User: What surface does this nanobody cover on its target, an SRPBCC family protein from Bacteroidota?

Target: MAKKKINLYKKGKPMKKIRIPYNGKQVTAYRLRISSHIAMDVEKAWELVKTSALLEFITRGKVTFKPISGKFPTIWTQGSSVKTKMLLYGWLPFGGVHTLYFERIDDEQKILATKESDAICKVWNHTIFIETAEDKGILYTDEIIIYAGIWSKIVTLWAKQFYIYRQKRWRKLSAKANKSTV

Starting nanobody: QVQLVESGGGLVQAGGSLRLSCAVSGRISASGYLGWFRQAPGKEREFVATIHEIIPSTLYADSVKGRFTISRDTAKNMVFLQMNSLKIEDTALYYCAVSRPSPSLSRDDPGLYAYWGQGTQVTVSS

Structure prediction before any mutation:
């Protein structure tokens, strides 16, 4: 088990061209996978990732959300959908109405998966994996499948930097989260 | 079981300042919010401010924005409300509250908050 698990985390291919079904056709999409170590207790990280406050914090500076219903729910639930407008860098409208469907929230395996879409990003399937790492931290992985038609490659290149930024923001929380009791 | 004890209320002249404190005992979820609500005589309890336990994220009622500041001291397990430029309409019983971990409403909804203190009176005179 440990040897096979180590092989699954090979370095060096964060972005890969793939084929996926979309509306009855096979289309070219991109799979993006970005991982880093976060010095945070696994149970605290899992509790935080299930909140809207966490999403808003880690995206601040790159994406501002304007929920259609006015406000996000405080906690995400499996099977629910939310709709939001997005402003890139706080001012640039992007994609019209963005839908987030929370397909899987698995407390046991610590997997959170969404299916998202908007007028530009036709497919944005995002899976978060949280795993216990050595030294009381976690291995945090964002895996995203992106299809945006002819824009797919450009959108994926932007997304790569966006998820690197999100993971940097996660690391900024580690000192405060380590002081909090649960 | 979470228990909350507010302090710092009193009588103050309009334009003055007060700082409310809330001592929290018990476990607070990493997904939890701590908030201040107030209730004037004959009126319903209204939202004042809320802060997330971990994430540096606050929300204020429109009526107090720019005048009130909520803050959190996790080491002492306390939450504070700094109230500046007080107005007569700020007169109320001020409650500290803590949310329960649950899939629920927005952070300004009193229904999200499962634990409440007994309140501290703030009276603003002209």
């Amino acid at each position: 088990m440990a040897k096979k698990k180590i092989n699954l985390y090979k370095k060096g291919k964060p972005m890969k061209k793939i084929r996926i079904p979309y509306n009855g056709k096979q289309v070219t999409a991109y799979r993006l996978r970005i991982s880093s170590h976060i010095a945070m207790d696994v149970e605290k990280a899992w509790e935080l990732v299930k909140t809207s406050a966490l999403l808003e914090f880690i995206t601040r500076g790159k994406v501002t959300f304007k929920p259609i219903s006015g406000k996000f729910p405080t906690i995400w639930t499996q099977g629910s959908s939310v709709k939001t407008k997005m402003l890139l860098y706080g001012w640039l409208p992007f994609g019209g109405v963005h839908t987030l469907y929370f397909e899987r929230i698995d407390d046991e395996q610590k997997i959170l998966a969404t299916k998202e879409s908007d007028a530009i990003c036709k497919v944005w399937n995002h899976t978060i994996f949280i795993e216990t790492a050595e030294d009381k931290g976690i291995l945090y992985t964002d895996e995203i499948i992106i299809y945006a038609g002819i824009w797919s490659k450009i959108v994926t290149l932007w997304a790569k930097q966006f998820y690197i930024y999100r993971q940097k923001r996660w690391r900024k929380l580690s000192a405060k989260a380590n002081k909090s009791t649960v | 079981q979470v228990q909350l004890v507010e302090s710092g209320g009193g009588l103050v002249q309009a334009g003055g300042s007060l700082r409310l404190s809330c001592a929290v005992s018990g476990r607070i979820s990493a997904s939890g919010y701590l908030g201040w609500f107030r209730q004037a005589p004959g009126k319903e309890r209204e939202f004042v401010a809320t802060i997330h336990e971990i994430i540096p994220s606050t929300l204020y009622a429109d009526s107090v924005k720019g005048r009130f500041t909520i803050s959190r001291d996790t080491a002492k397990n306390m939450v504070f409300l700094q109230m500046n430029s007080l107005k007569i309409e700020d007169t109320a019983l001020y409650y500290c509250a803590v949310s329960r971990p649950s899939p629920s409403l927005s952070r300004d909804d009193p229904g999200l908050y499962a634990y409440w203190g007994q309140g501290t009176q703030v009276t603003v005179s002209s």

Advisor: It covers a patch of helices and neighboring loops, with both hydrophobic and charged side chains. All structures and binding outcomes here are computed predictions, not measurements. Numbering is sequential along each chain, not an antibody scheme. Mutations are always in the binder, and each candidate is compared with the parent, the best design so far.

User: S104 in CDR3 grazes the target's P73. Does S104A compromise recognition?

Advisor: No, predicted recognition is unaffected, so the parent stays. Alanine makes no lasting contact, though the binder's L105 gains a backbone hydrogen bond to the target's T74. The serine hydroxyl seems dispensable.

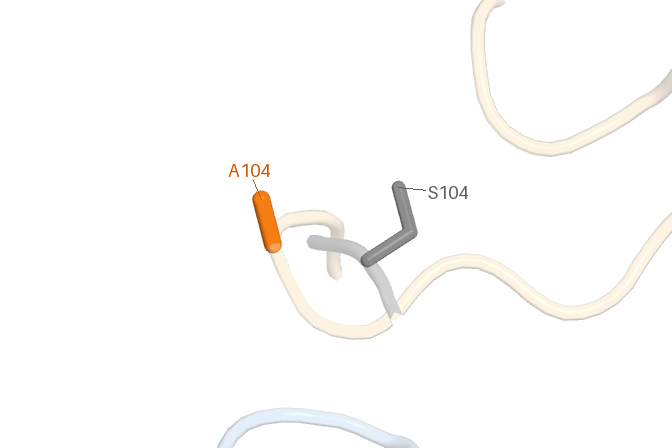
S104A, with no target residue near enough to draw; close-ups show old side chains in gray, new ones in orange and target residues in blue. Dashes in these pictures mark polar contacts in a single prediction; a bond that most other predictions lack is treated as absent in the text.

User: R27 in CDR1 brushes the target's V182, L59 in CDR2 brushes its K71, and S106 in CDR3 rests against that lysine. Which direction does binding move with R27H, L59Q and S106H?

Advisor: Nowhere; the prediction stays flat and the parent stands. H27 has no steady partner, while Q59 and H106 meet K71 much as their predecessors do.

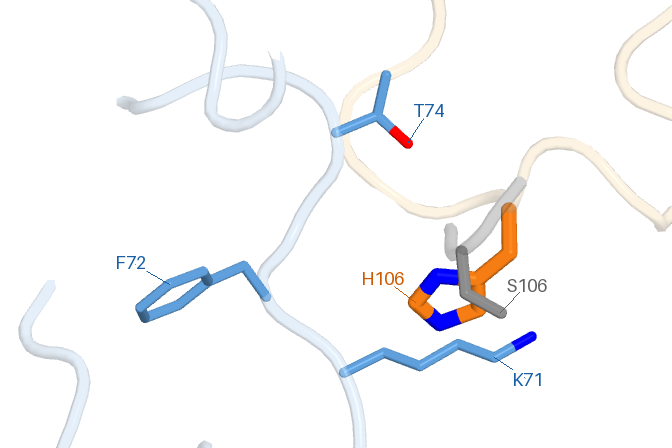
S106H with target residues K71, F72 and T74.

User: Take R27Y alone, replacing the arginine that skims the target's V182. Is it beneficial, detrimental or neutral?

Advisor: Neutral in the prediction, and not kept. Tyrosine only grazes the target's E47, and the binder's P101 meets the target's I75. Position 27 is probably too peripheral to matter much.

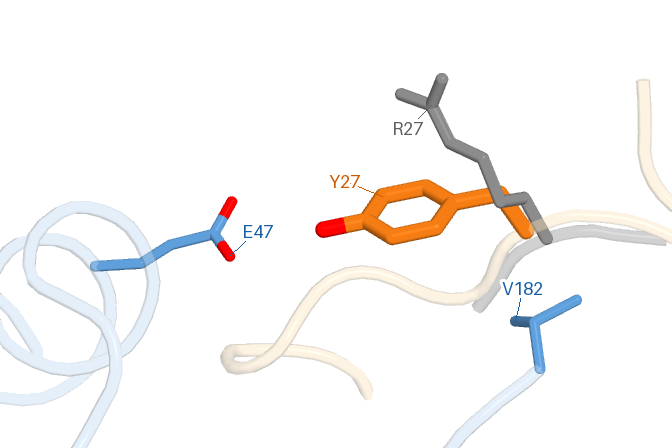
R27Y with target residues E47 and V182.

User: In CDR3, D108 forms a salt bridge with the target's K71, and L112 lightly touches its T74. My colleague thinks D108G with L112F binds more poorly than the parent. Is that true?

Advisor: No, it is predicted to bind more strongly and becomes the parent. The salt bridge disappears, and F112 settles against T74 as the binder's Y33 loses its hold there. The broad ring may cover the threonine better than leucine does, but neither mutation is isolated.

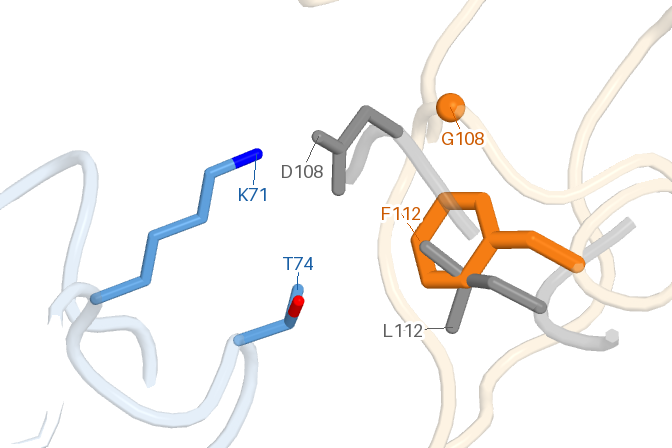
L112F and D108G with target residues K71 and T74.

User: A30 in CDR1 lies against the target's K44 and E47, with a backbone hydrogen bond to E47. E53 in CDR2 skims its K176 and S180. Would A30V with E53Y hurt the grip?

Advisor: No, predicted binding holds steady, and the parent stays. V30 also reaches the target's L48 but loses the hydrogen bond, and Y53 leans on S180. The binder's I54 and I55 both lose L48, so gains and losses may cancel.

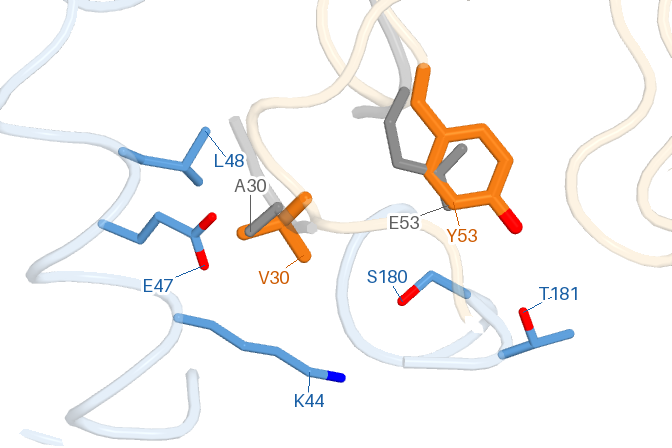
A30V and E53Y with target residues K44, E47, L48, S180 and T181.

User: Y33 in CDR1 now just brushes the target's A53 and T74, while I54 in CDR2 sits against its L48, L173 and A177. Do Y33F and I54L compromise recognition?

Advisor: Yes, predicted recognition is severely compromised, and the pair is dropped. F33 meets T74. L54 keeps A177 and adds a backbone hydrogen bond to the target's K176, but leaves L48 and L173. That lost hydrophobic contact may matter, though the blame cannot be divided.

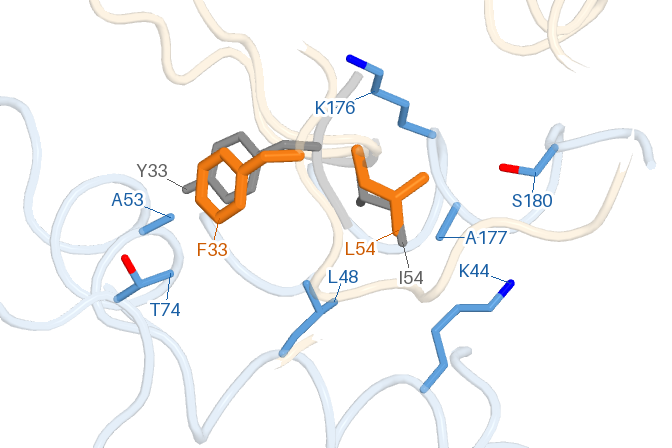
I54L and Y33F with target residues K44, L48, A53, T74, K176, A177 and S180.

User: H52 in CDR2 grazes the target's L48 and A53, and F112 rests on its T74. Which way does binding move with H52I and F112Q?

Advisor: Sharply downward in the prediction, so the parent stays. I52 only skims A53, and Q112 has no steady contact. Losing the ring against T74 is a plausible cause, but H52I could contribute too.

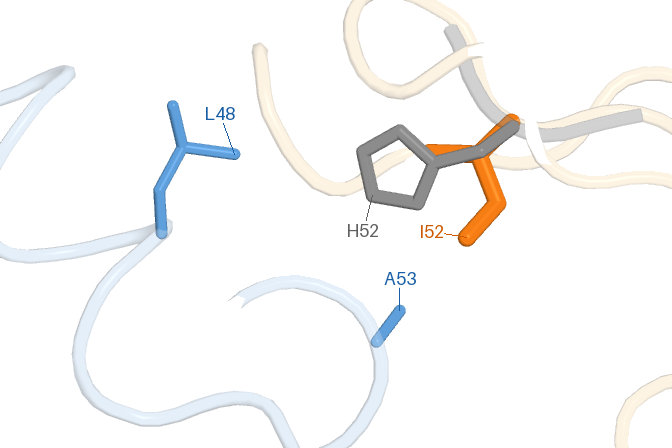
H52I with target residues L48 and A53.

User: A30 contacts the target's K44 and E47, I54 contacts its L48, L173 and A177, and G108 has no lasting partner. Which label fits A30L, I54L and G108D: beneficial, detrimental or neutral?

Advisor: Beneficial, as modelled, and this is the new parent. The pose shifts. L30 merely brushes K44, and the binder's S29 and position 30 lose their hydrogen bonds to E47. L54 lies against the target's L173, K176 and A177, with a backbone hydrogen bond to K176. D108 restores the K71 salt bridge, and the binder's Y33 and R107 engage the target's T74. No single mutation can claim the gain, but I54L evidently fares differently in different company.

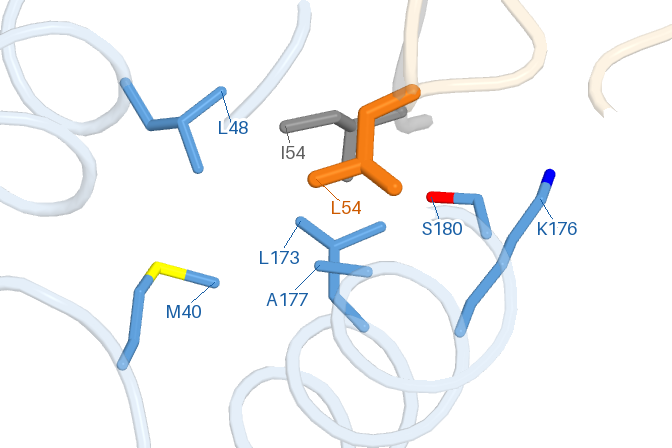
I54L with target residues M40, L48, L173, K176, A177 and S180.

User: S104 has no steady contact in this parent. Is my colleague right that S104G binds more poorly?

Advisor: No, predicted binding is comparable, and the parent is unchanged. Glycine finds no partner either. As with alanine, this side chain appears to contribute little.

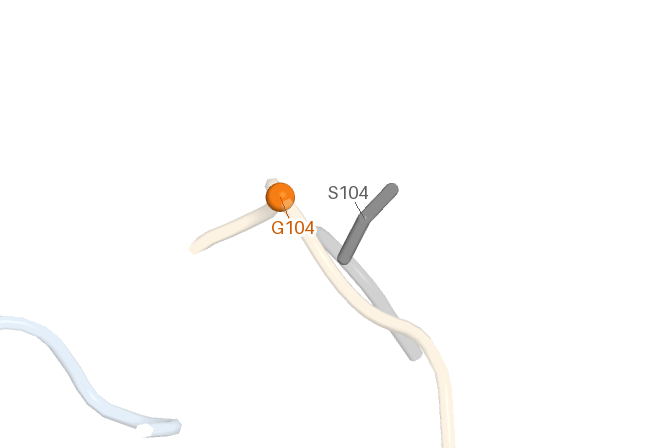
S104G, with no target residue near enough to draw.

User: S57 in CDR2 lightly touches the target's A53. Would S57T hurt the grip?

Advisor: Yes, predicted binding weakens greatly, so serine stays. Threonine still only grazes A53. The binder's S29 regains its bond to the target's E47, but its R107 lets go of the target's T74. The local contacts don't explain so large a loss; perhaps extra bulk disturbs how the loop sits.

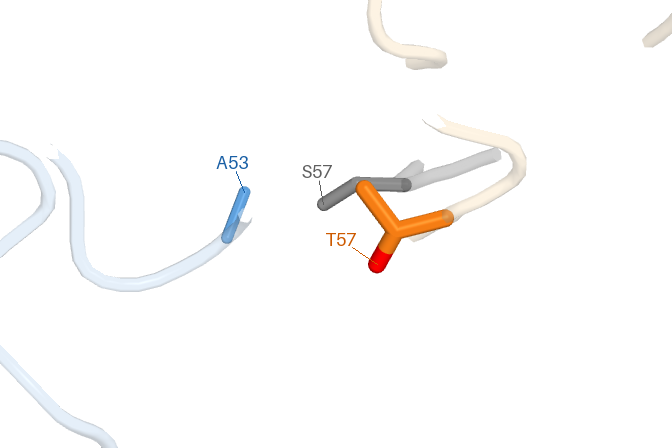
S57T with target residue A53.

User: S102 in CDR3 skims the target's E47 and K50. Does S102P compromise recognition?

Advisor: Yes, predicted recognition suffers, and the candidate is set aside. Proline has no lasting contact. It removes a hydroxyl and a backbone hydrogen bond donor and constrains the loop, any of which might be costly beside these charged residues.

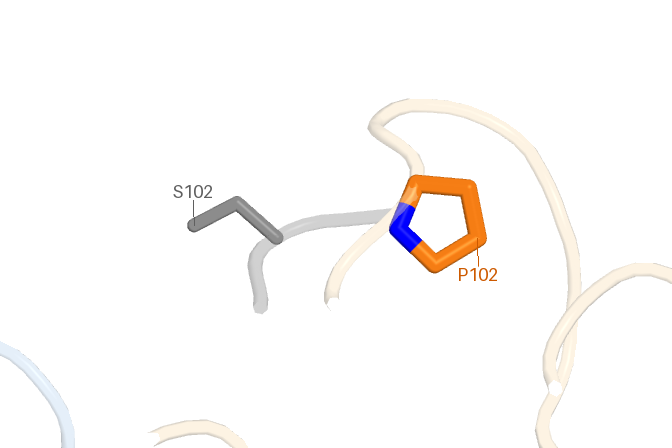
S102P, with the old binder laid onto the new pose and no target residue near enough to draw.

User: P56 in CDR2 sits against the target's F57. Which direction does binding move with P56A?

Advisor: Steeply downward in the prediction, so proline stays. Alanine loses F57, and the binder's I55 loses the target's L48. New hydrogen bonds elsewhere, to the target's E47 and T74, do not compensate. Proline probably both covers the aromatic ring and shapes the loop that positions I55.

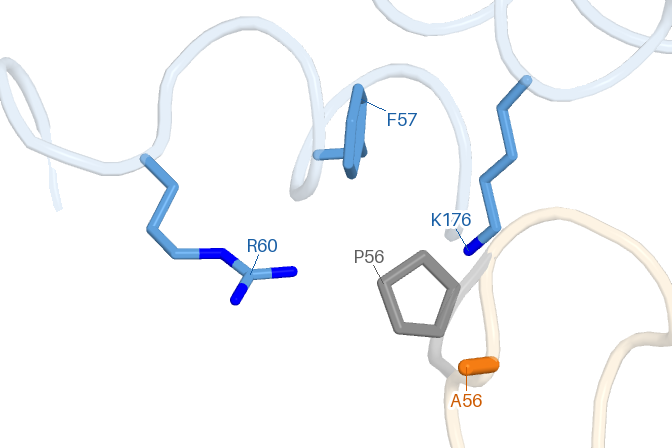
P56A with target residues F57, R60 and K176.

User: L54 contacts the target's L173, K176 and A177. S102 brushes its E47 and K50, and S106 its T74. How would you label L54F, S102H and S106D together?

Advisor: Detrimental, by prediction, and not carried forward. F54 keeps L173 and A177 and reaches the target's K44, but loses K176 and that backbone hydrogen bond. H102 only grazes E47. D106 gains a salt bridge to the target's K71 and hydrogen bonds to T74, so added polar contacts are no guarantee of improvement.

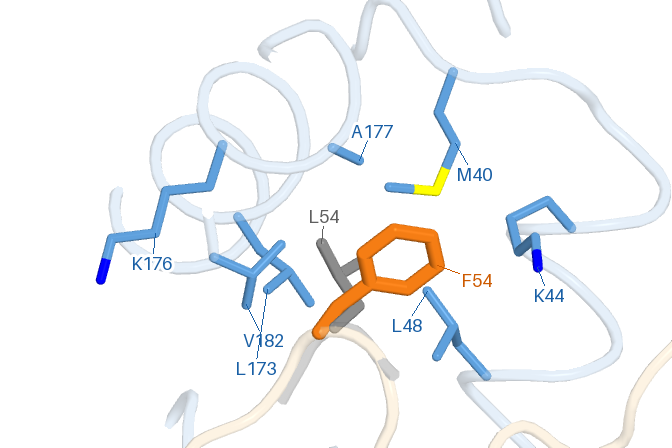
L54F with target residues M40, K44, L48, L173, K176, A177 and V182.

User: S31 in CDR1 skims the target's E47. R107 and F112 both lie against its T74, R107 with a backbone hydrogen bond. My colleague expects S31A, R107Y and F112Y to bind more poorly. Do you agree?

Advisor: Yes, predicted binding is far poorer, and the parent stays. The complex cannot be placed reliably, so there are no new contacts to interpret. Altering both residues at T74 is a possible cause, but that is a guess.

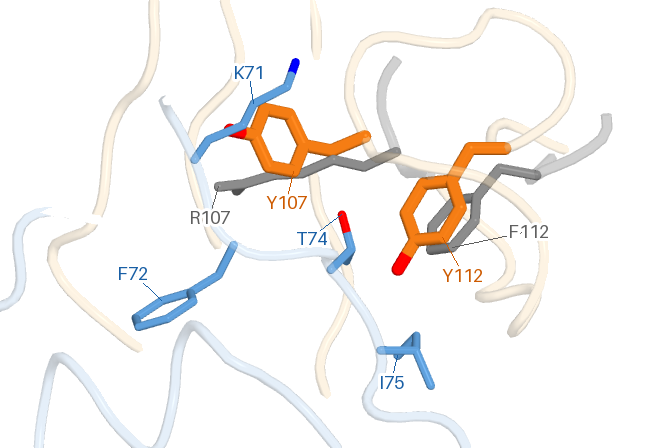
R107Y and F112Y with target residues K71, F72, T74 and I75.

User: Y33 rests against the target's T74 in this parent. Would Y33F alone hurt the grip?

Advisor: No, it improves predicted binding and gives a new parent. F33 keeps T74 and adds the target's T51. The binder's L30 gains contact with the target's E43 and a backbone hydrogen bond to its K44. Removing the hydroxyl probably lets the ring sit closer to the threonines. Y33F and I54L fared badly together alongside A30 and G108, so their value depends on the background.

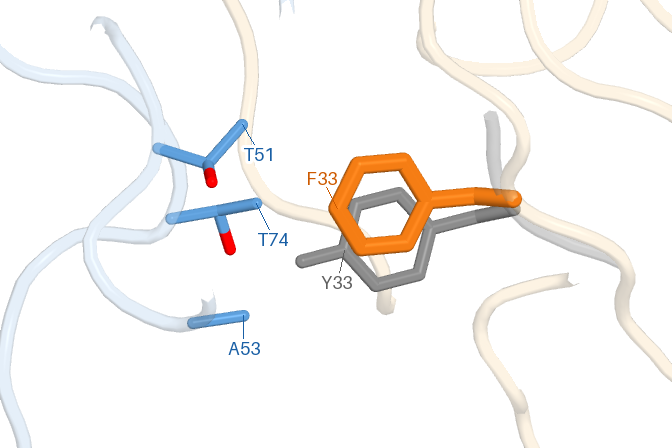
Y33F with target residues T51, A53 and T74.

User: L54 still meets the target's L173, K176 and A177, and P103 in CDR3 lies against its I75. Do L54F and P103S compromise recognition?

Advisor: Yes, predicted recognition declines, and neither is kept. F54 contacts the target's K44, A177 and S180, leaving L173 and K176, while S103 only brushes I75. The binder's E53 also loses a salt bridge to K44. Both L54F candidates lose the K176 hydrogen bond, hinting that the ring is too bulky, though it never appears alone.

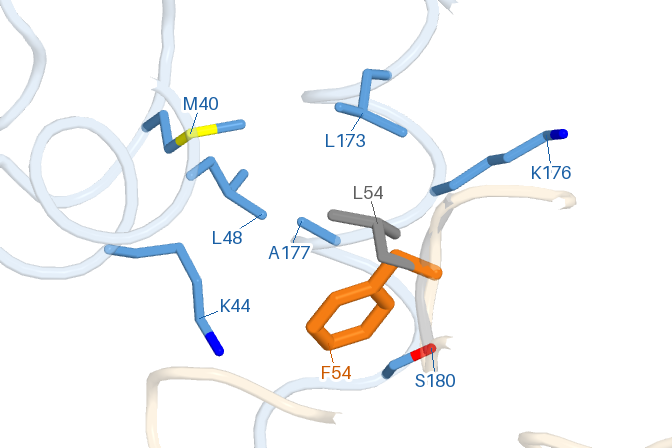
L54F with target residues M40, K44, L48, L173, K176, A177 and S180.

User: S57 grazes the target's A53, and L105 in CDR3 grazes its T74 and I75. Which way does binding move with S57K and L105Y?

Advisor: Far downward in the prediction, so the parent stays. K57 presses on A53 and forms a salt bridge with the target's E56, but Y105 has no steady contact, and the binder's L30 and F33 lose what Y33F had gained them. As with threonine, a larger residue at 57 may unseat the binder, although L105Y could share the blame.

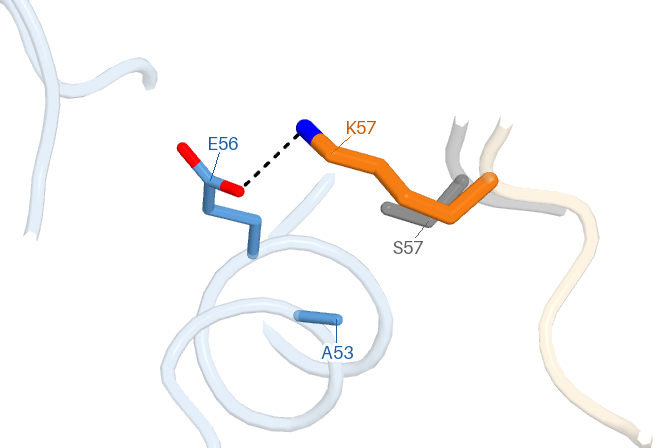
S57K with target residues A53 and E56.

User: Which design is best overall?

Advisor: The one carrying A30L, Y33F, I54L and L112F, with D108 restored. It is predicted to bind far better than the start, with a confidently modelled interface.

Final nanobody: QVQLVESGGGLVQAGGSLRLSCAVSGRISLSGFLGWFRQAPGKEREFVATIHELIPSTLYADSVKGRFTISRDTAKNMVFLQMNSLKIEDTALYYCAVSRPSPSLSRDDPGFYAYWGQGTQVTVSS

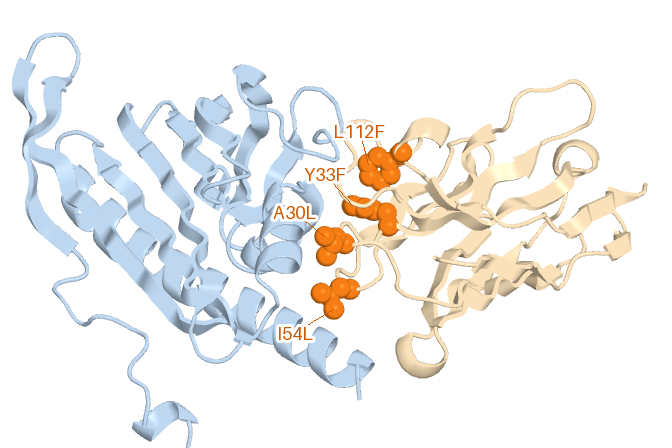
The whole final complex, with the target pale blue, the binder pale orange and side chains that differ from the start as orange spheres.

User: What does this target want from a binder?

Advisor: The predictions favor a hydrophobic CDR2 tip on its helices. The binder's L54 lies along the target's L173, K176 and A177; I55, never mutated, spans the target's L48, A53, L54, F57 and L173; and a rigid P56 covers F57.

They also favor phenylalanines at binder positions 33 and 112 around the target's T74, supported by the binder's R107, with P103 against the target's I75. In the best design, the binder's L30 covers the target's E43, K44 and E47. Acidic binder residues E53 and D108 pair with the target's K44 and K71, and the binder's S102 hydrogen bonds to E47.

Binder positions 27 and 104 look tolerant. The predictions argue against enlarging S57, replacing P56 or putting proline at 102 and, less certainly because other mutations came along, against phenylalanine at 54 or polar groups at 112. Avoid trading the fit of these loops for an extra salt bridge.